# Nanobody designs against a DUF424 domain-containing protein

The target is a DUF424 domain-containing protein from a Thermoprotei archaeon.

Target sequence: MKNMCYVKVHEVRGEVVVSICDADLLGKKFKQGNIVIDFSSSFFGGKLMEIDQALALLEAATIASLFGENVINRAIEKGLLSKDAPIKVAGIPHVQLIR

Starting nanobody, numbered sequentially along the chain: QVQLVESGGGSVQAGGSLRLSCAASGYTRRLLLRGWFRQAPGKEREGVAALSVVNGNTYYADSVKGRFTVSLDNAKNTVYLQMNSLKPEDTALYYCAAGEDAIIVSIDPSYYQYWGQGTQVTVSA

All structures and binding outcomes here are computed predictions, and none has been tested by experiment.

## CDR loop contacts with target Q96, E15 and I35

The design A102->L + V105->I ranks lower than the starting nanobody, which remains the current lead. In CDR3, A102 makes a backbone hydrogen bond to target Q96 that L102 does not, while either residue at 105 only grazes target V36. Binder D101 and I103 also lose contacts with target H94 and F67, respectively, suggesting a displaced loop.

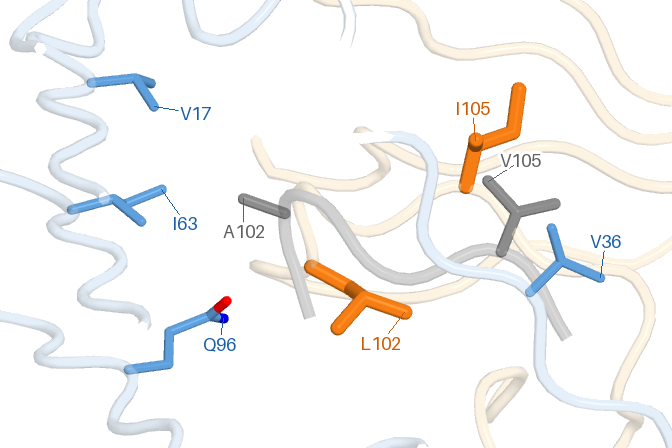
A102->L + V105->I near target V17, V36, I63 and Q96, with old side chains gray, new ones orange and target residues blue. The close-ups each come from a single predicted structure, whose polar contacts are dashed; some don't hold up in repeat predictions, and the text doesn't count them.

R29->K + N55->I ranks level with the current lead and is not kept. In CDR1, lysine gives up the arginine's salt bridge to target E15 and its hydrogen bond to the target G14 backbone. In CDR2, I55 rests on target F43 as N55 does. Either these polar bonds contribute little or the isoleucine offsets their loss.

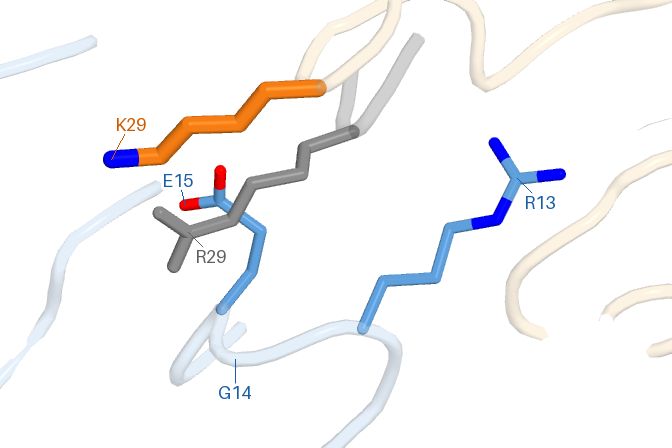
R29->K with target R13, G14 and E15.

R29->K + S52->F is predicted to bind worse. The complex cannot be placed reliably, so its contacts offer no explanation. Since K29 is tolerated in the previous design, suspicion falls on the bulky ring replacing S52, a CDR2 residue with no consistent target contact.

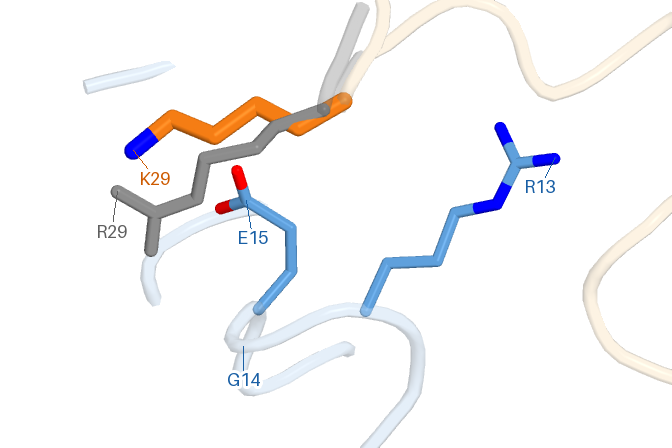
R29->K beside target R13, G14 and E15.

Y111->F ranks higher and becomes the current lead. Both rings lie against target I35, so this CDR3 change removes a hydroxyl without altering the partner. A fully nonpolar ring may suit the isoleucine better.

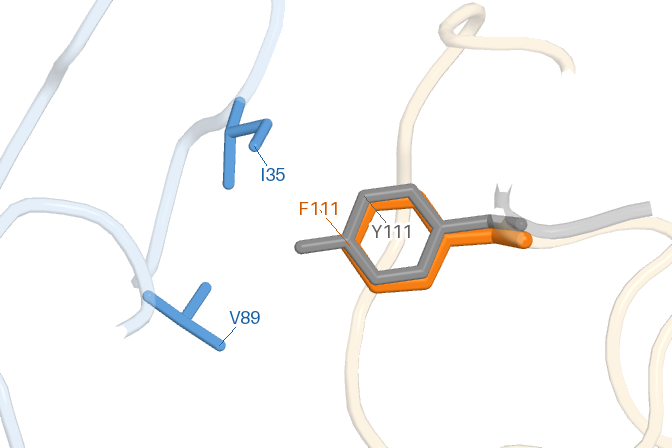
Y111->F with target I35 and V89.

With R30->H + V105->I, the ranking is essentially unchanged and the lead stays. H30 keeps the packing on target I98 but loses the arginine's salt bridge to target E15 and hydrogen bond to the target R99 backbone. I105 makes only glancing contact. Gains elsewhere, including a backbone bond between binder I107 and target N34, may compensate.

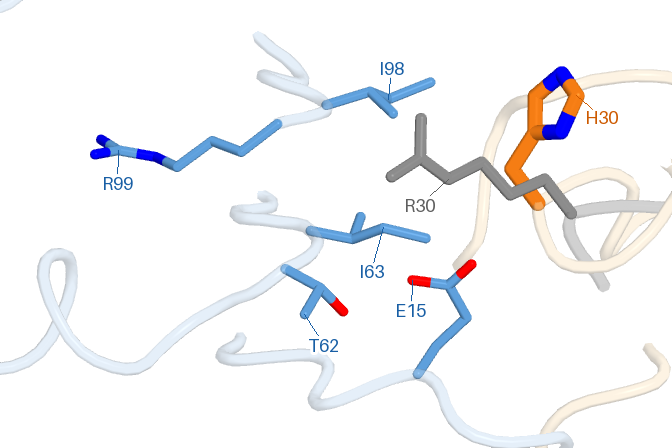
R30->H with target E15, T62, I63, I98 and R99.

## The surface around target F43 and the neighbouring strands

E100->Y + I103->F is predicted to bind better, and both CDR3 changes carry forward. Y100 retains the backbone bond to target Q96 and adds packing on target I98. I103 contacts target F43, F44, S65 and F67, whereas F103 also reaches target H10, V17 and S19. The larger ring appears to fill this aromatic-rich pocket more completely, although the pairing leaves each change's share open.

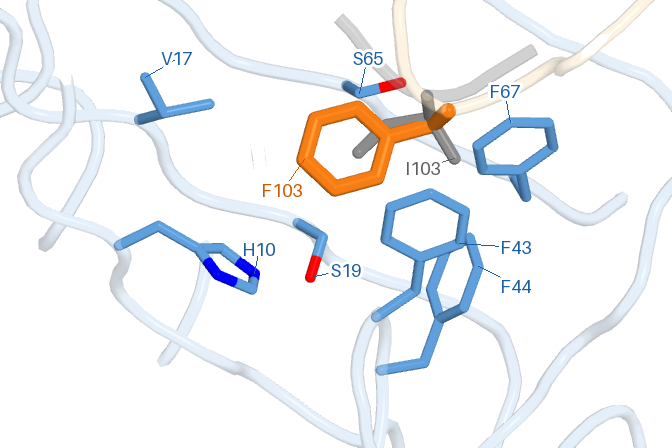
I103->F among target H10, V17, S19, F43, F44, S65 and F67.

S52->M + F111->V ranks lower. M52 contacts target F43, as S52 does in the current lead, but V111 loses the ring's packing on target I35 and V89. Valine is probably too short to reach them, though contacts around CDR2 shift as well.

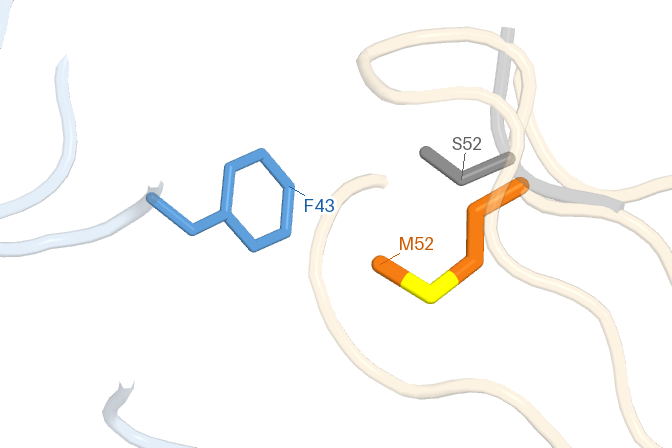
S52->M with target F43.

Predicted binding is worse for Y100->D + V105->P. The changed positions keep their partners, target Q96 and I98 for 100 and target F43 for 105, while binder L32 and N74 lose their packing on target V12 and R13, respectively. Aspartate may be a poor neighbour for target I98, or proline may constrain CDR3 unfavorably.

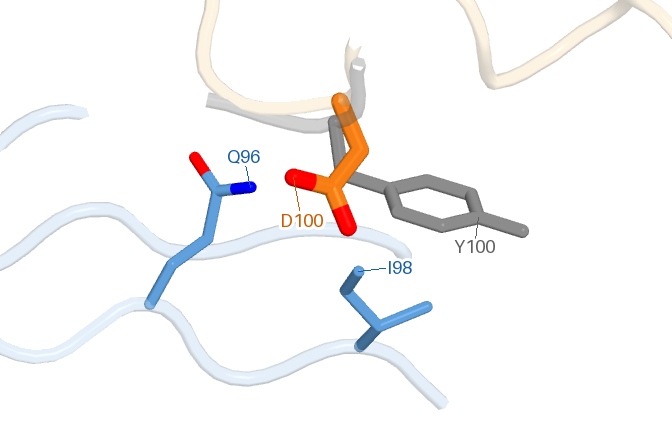
Y100->D with target Q96 and I98.

S52->L + I107->L ranks higher and takes over as the current lead. Leucine at 52 offers target F43 more nonpolar surface than serine. L107 keeps the packing on target N34 and adds a hydrogen bond between their backbones. Binder Y59 also gains contacts with target K31 and N34, so the benefit could arise at several sites.

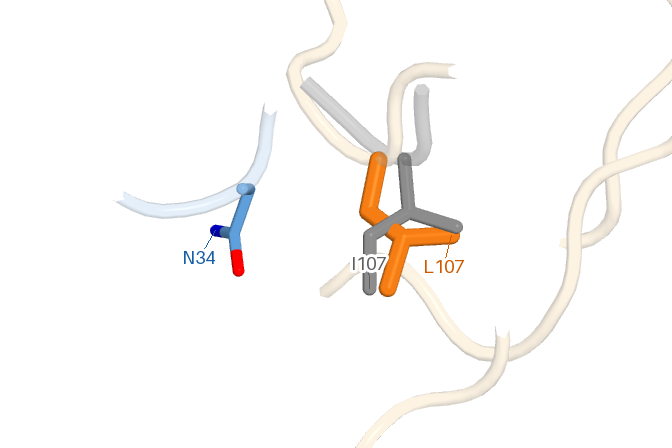
I107->L with target N34.

N57->Y + S106->Y is predicted to bind worse. N57 in CDR2 only brushes target F43, and S106 in CDR3 only brushes target N34 and I35. The tyrosines pack on target D38 and I35, respectively, but binder Y59 loses its packing on target K31 and N34, and binder V105 on target V36. The added bulk may push these neighbours away.

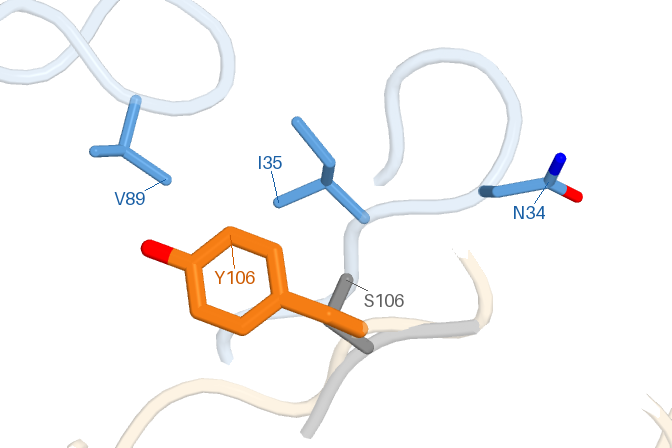
S106->Y with target N34, I35 and V89.

The reversion F103->I ranks far lower. Isoleucine still touches target F43, F44, S65 and F67 but no longer reaches target H10, V17 or S19, and several CDR2 contacts disappear. This isolated change shows that the phenylalanine matters greatly to the prediction, most likely by spanning the pocket.

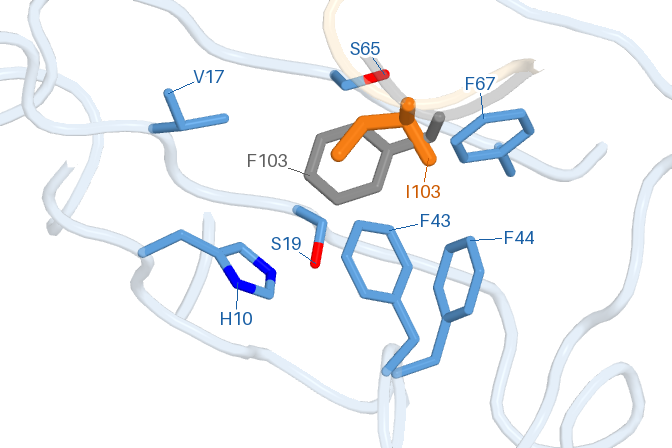
F103->I among target H10, V17, S19, F43, F44, S65 and F67.

## Contacts with target R13 and the N34 to V36 segment

L31->R + S106->Y is predicted to bind much worse. In CDR1, L31 lightly touches target R13, whereas R31 finds no stable partner and may be repelled by the like charge. Y106 again packs on target I35 while binder V105 loses its packing on target V36, which points to crowding by the tyrosine.

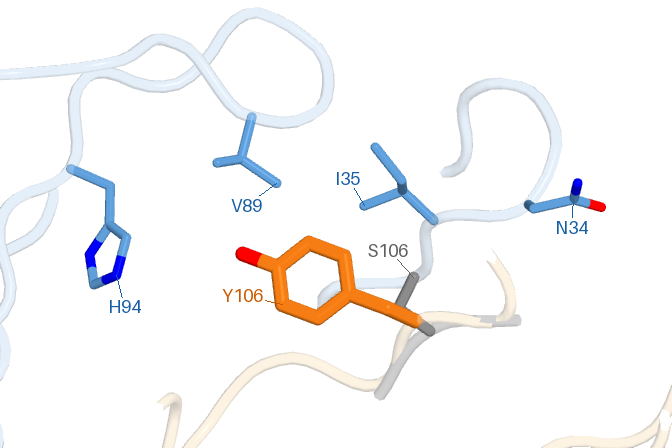
S106->Y with target N34, I35, V89 and H94.

T28->W + V105->Y makes no clear difference to the ranking and is set aside. In CDR1, W28 trades the threonine's side-chain hydrogen bond to target R13 for packing, while the backbone bond persists. Y105 preserves both the packing and the backbone pairing of V105 with target V36. Main-chain bonds may explain why larger side chains fit here.

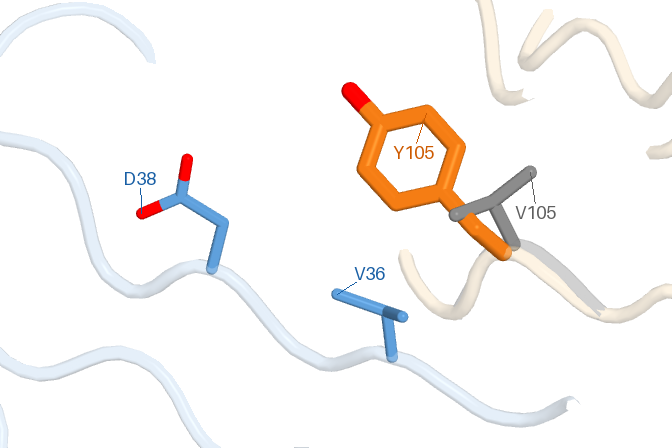
V105->Y with target V36 and D38.

V105->Y + L107->N ranks lower. Both positions keep their packing and backbone bonds, 105 with target V36 and 107 with target N34, but binder Y59 stops packing on target K31 and N34. Because Y105 is tolerated in the previous design, the polar replacement for L107 is the likelier cause.

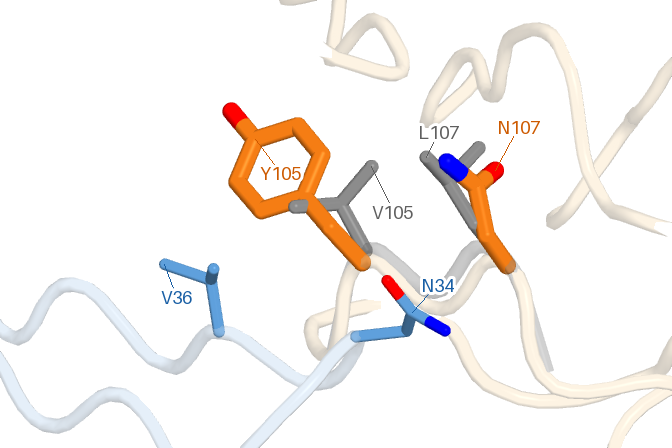
V105->Y + L107->N with target N34 and V36.

## CDR2 and the flanks of the CDR3 contact

For N55->S + Y100->Q, the prediction is worse binding. S55 still meets target F43, and Q100 keeps the backbone bond to target Q96 and the packing on target I98. Target R13 exchanges a hydrogen bond with binder T28 for one with framework N74. These contacts do not explain the decline.

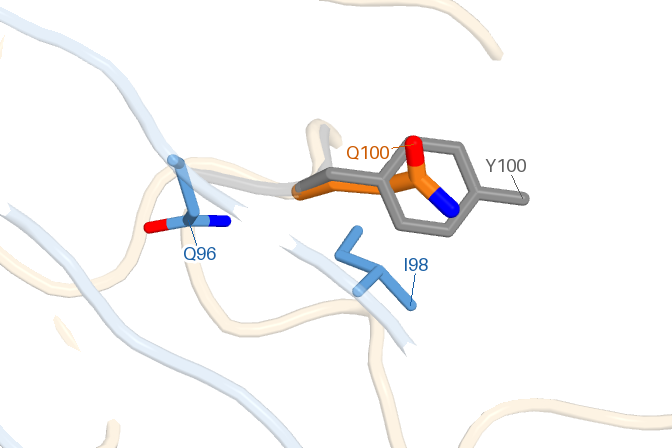
Y100->Q with target Q96 and I98.

V54->I + Y100->T ranks about the same as the current lead, which is retained. In CDR2, I54 adds target V17 to the valine's contacts with target H10, V12 and F43. T100 keeps the same partners as tyrosine. A ring at 100 thus appears dispensable, unless the extra reach of I54 masks a cost.

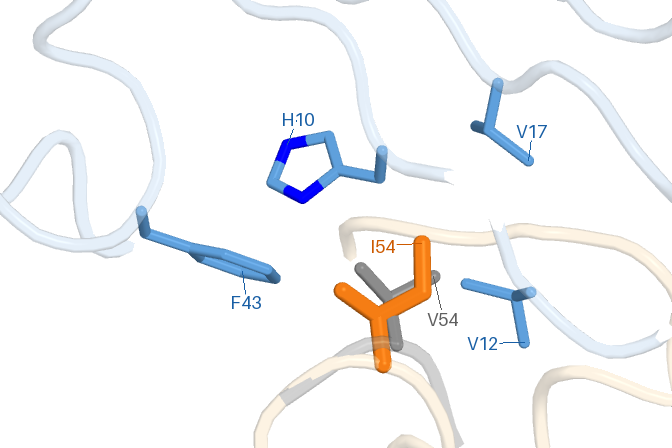
V54->I with target H10, V12, V17 and F43.

D101->H + D108->E is predicted to bind better and becomes the current lead. H101 gives up the aspartate's hydrogen bond to target H94, leaving only light contact. D108 hardly reaches target N34 and I35, but the longer E108 packs on both and hydrogen-bonds to target N34. Binder S106 also settles against target I35. That extra reach plausibly drives the gain, although neither CDR3 change is tried alone.

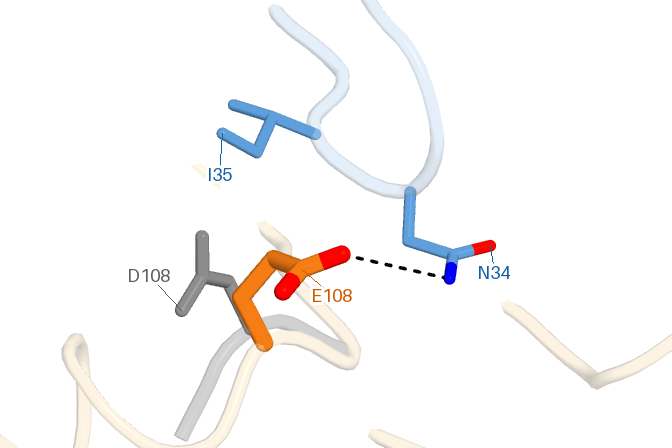
D108->E with target N34 and I35.

Y59->I leaves the ranking about where it is and is not adopted. This CDR2 position still packs on target N34 but loses the tyrosine's hydrogen bond to target K31 and its packing on target V36. Binder E108 also loses its contacts with target N34. These peripheral interactions seem individually expendable, which tempers the explanation for the previous gain.

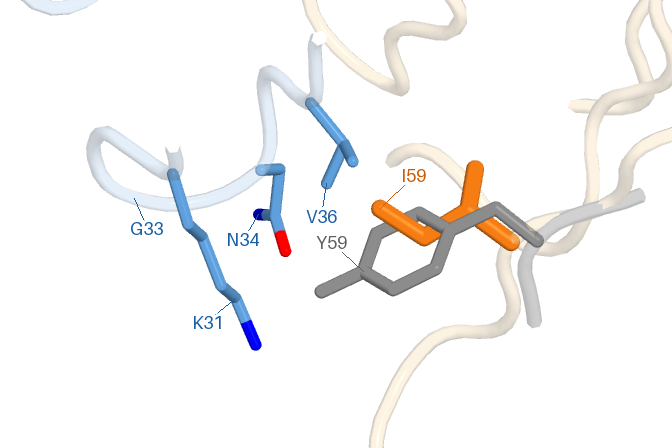
Y59->I with target K31, G33, N34 and V36.

N55->F + A102->H ranks far lower. F55 adds target H10 to the existing contact with target F43. H102 packs on target I63 and Q96, replacing the alanine's backbone bond to target Q96 with a side-chain bond, and binder T28 loses its backbone bond to target R13. As with L102, a larger residue may displace CDR3, though F55 could also contribute.

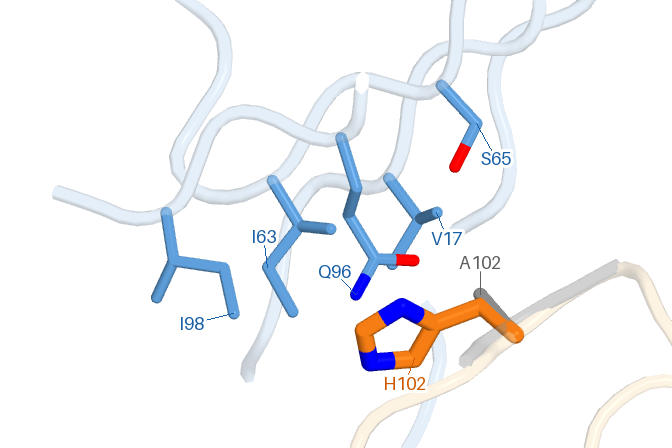
A102->H with target V17, I63, S65, Q96 and I98.

## The overall interface

The best design carries S52->L + E100->Y + D101->H + I103->F + I107->L + D108->E + Y111->F. It is predicted to bind far better than the starting nanobody, with a confidently modelled interface.

Final sequence: QVQLVESGGGSVQAGGSLRLSCAASGYTRRLLLRGWFRQAPGKEREGVAALLVVNGNTYYADSVKGRFTVSLDNAKNTVYLQMNSLKPEDTALYYCAAGYHAFIVSLEPSFYQYWGQGTQVTVSA

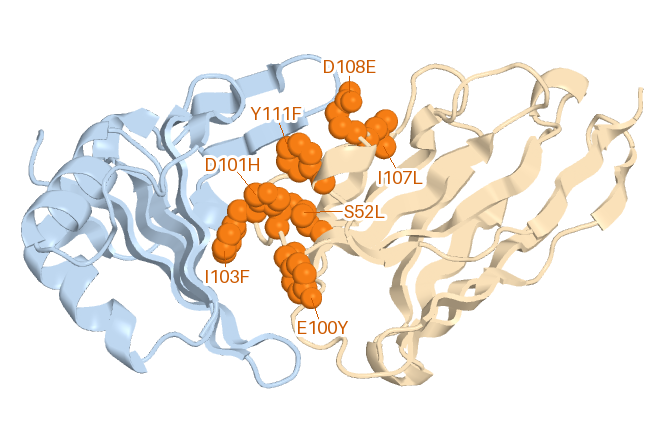
The whole final complex, with the target pale blue, the binder pale orange and side chains that differ from the start shown as orange spheres.

The predictions most clearly favor phenylalanine at binder 103, filling the pocket formed by target H10, V17, S19, F43, F44, S65 and F67. They also favor phenylalanine over tyrosine at 111, against target I35. Around these sit nonpolar binder residues: I104 on target I37, F67, V89 and H94, and L52 and V54 beside target F43.

The highest-ranking design holds CDR3 through backbone bonds from 100 and 102 to target Q96, from 105 to target V36 and from 107 to target N34. Paired changes suggest leucine at 107, glutamate at 108 and small residues at 102 and 106. Binder R29 and R30 form salt bridges with target E15, although each can be replaced in a paired design without a clear penalty.

The predictions argue most firmly against returning 103 to isoleucine. With less certainty, they disfavor bulk at 102 or 106, phenylalanine at 52, valine at 111, asparagine at 107 and arginine at 31 near target R13.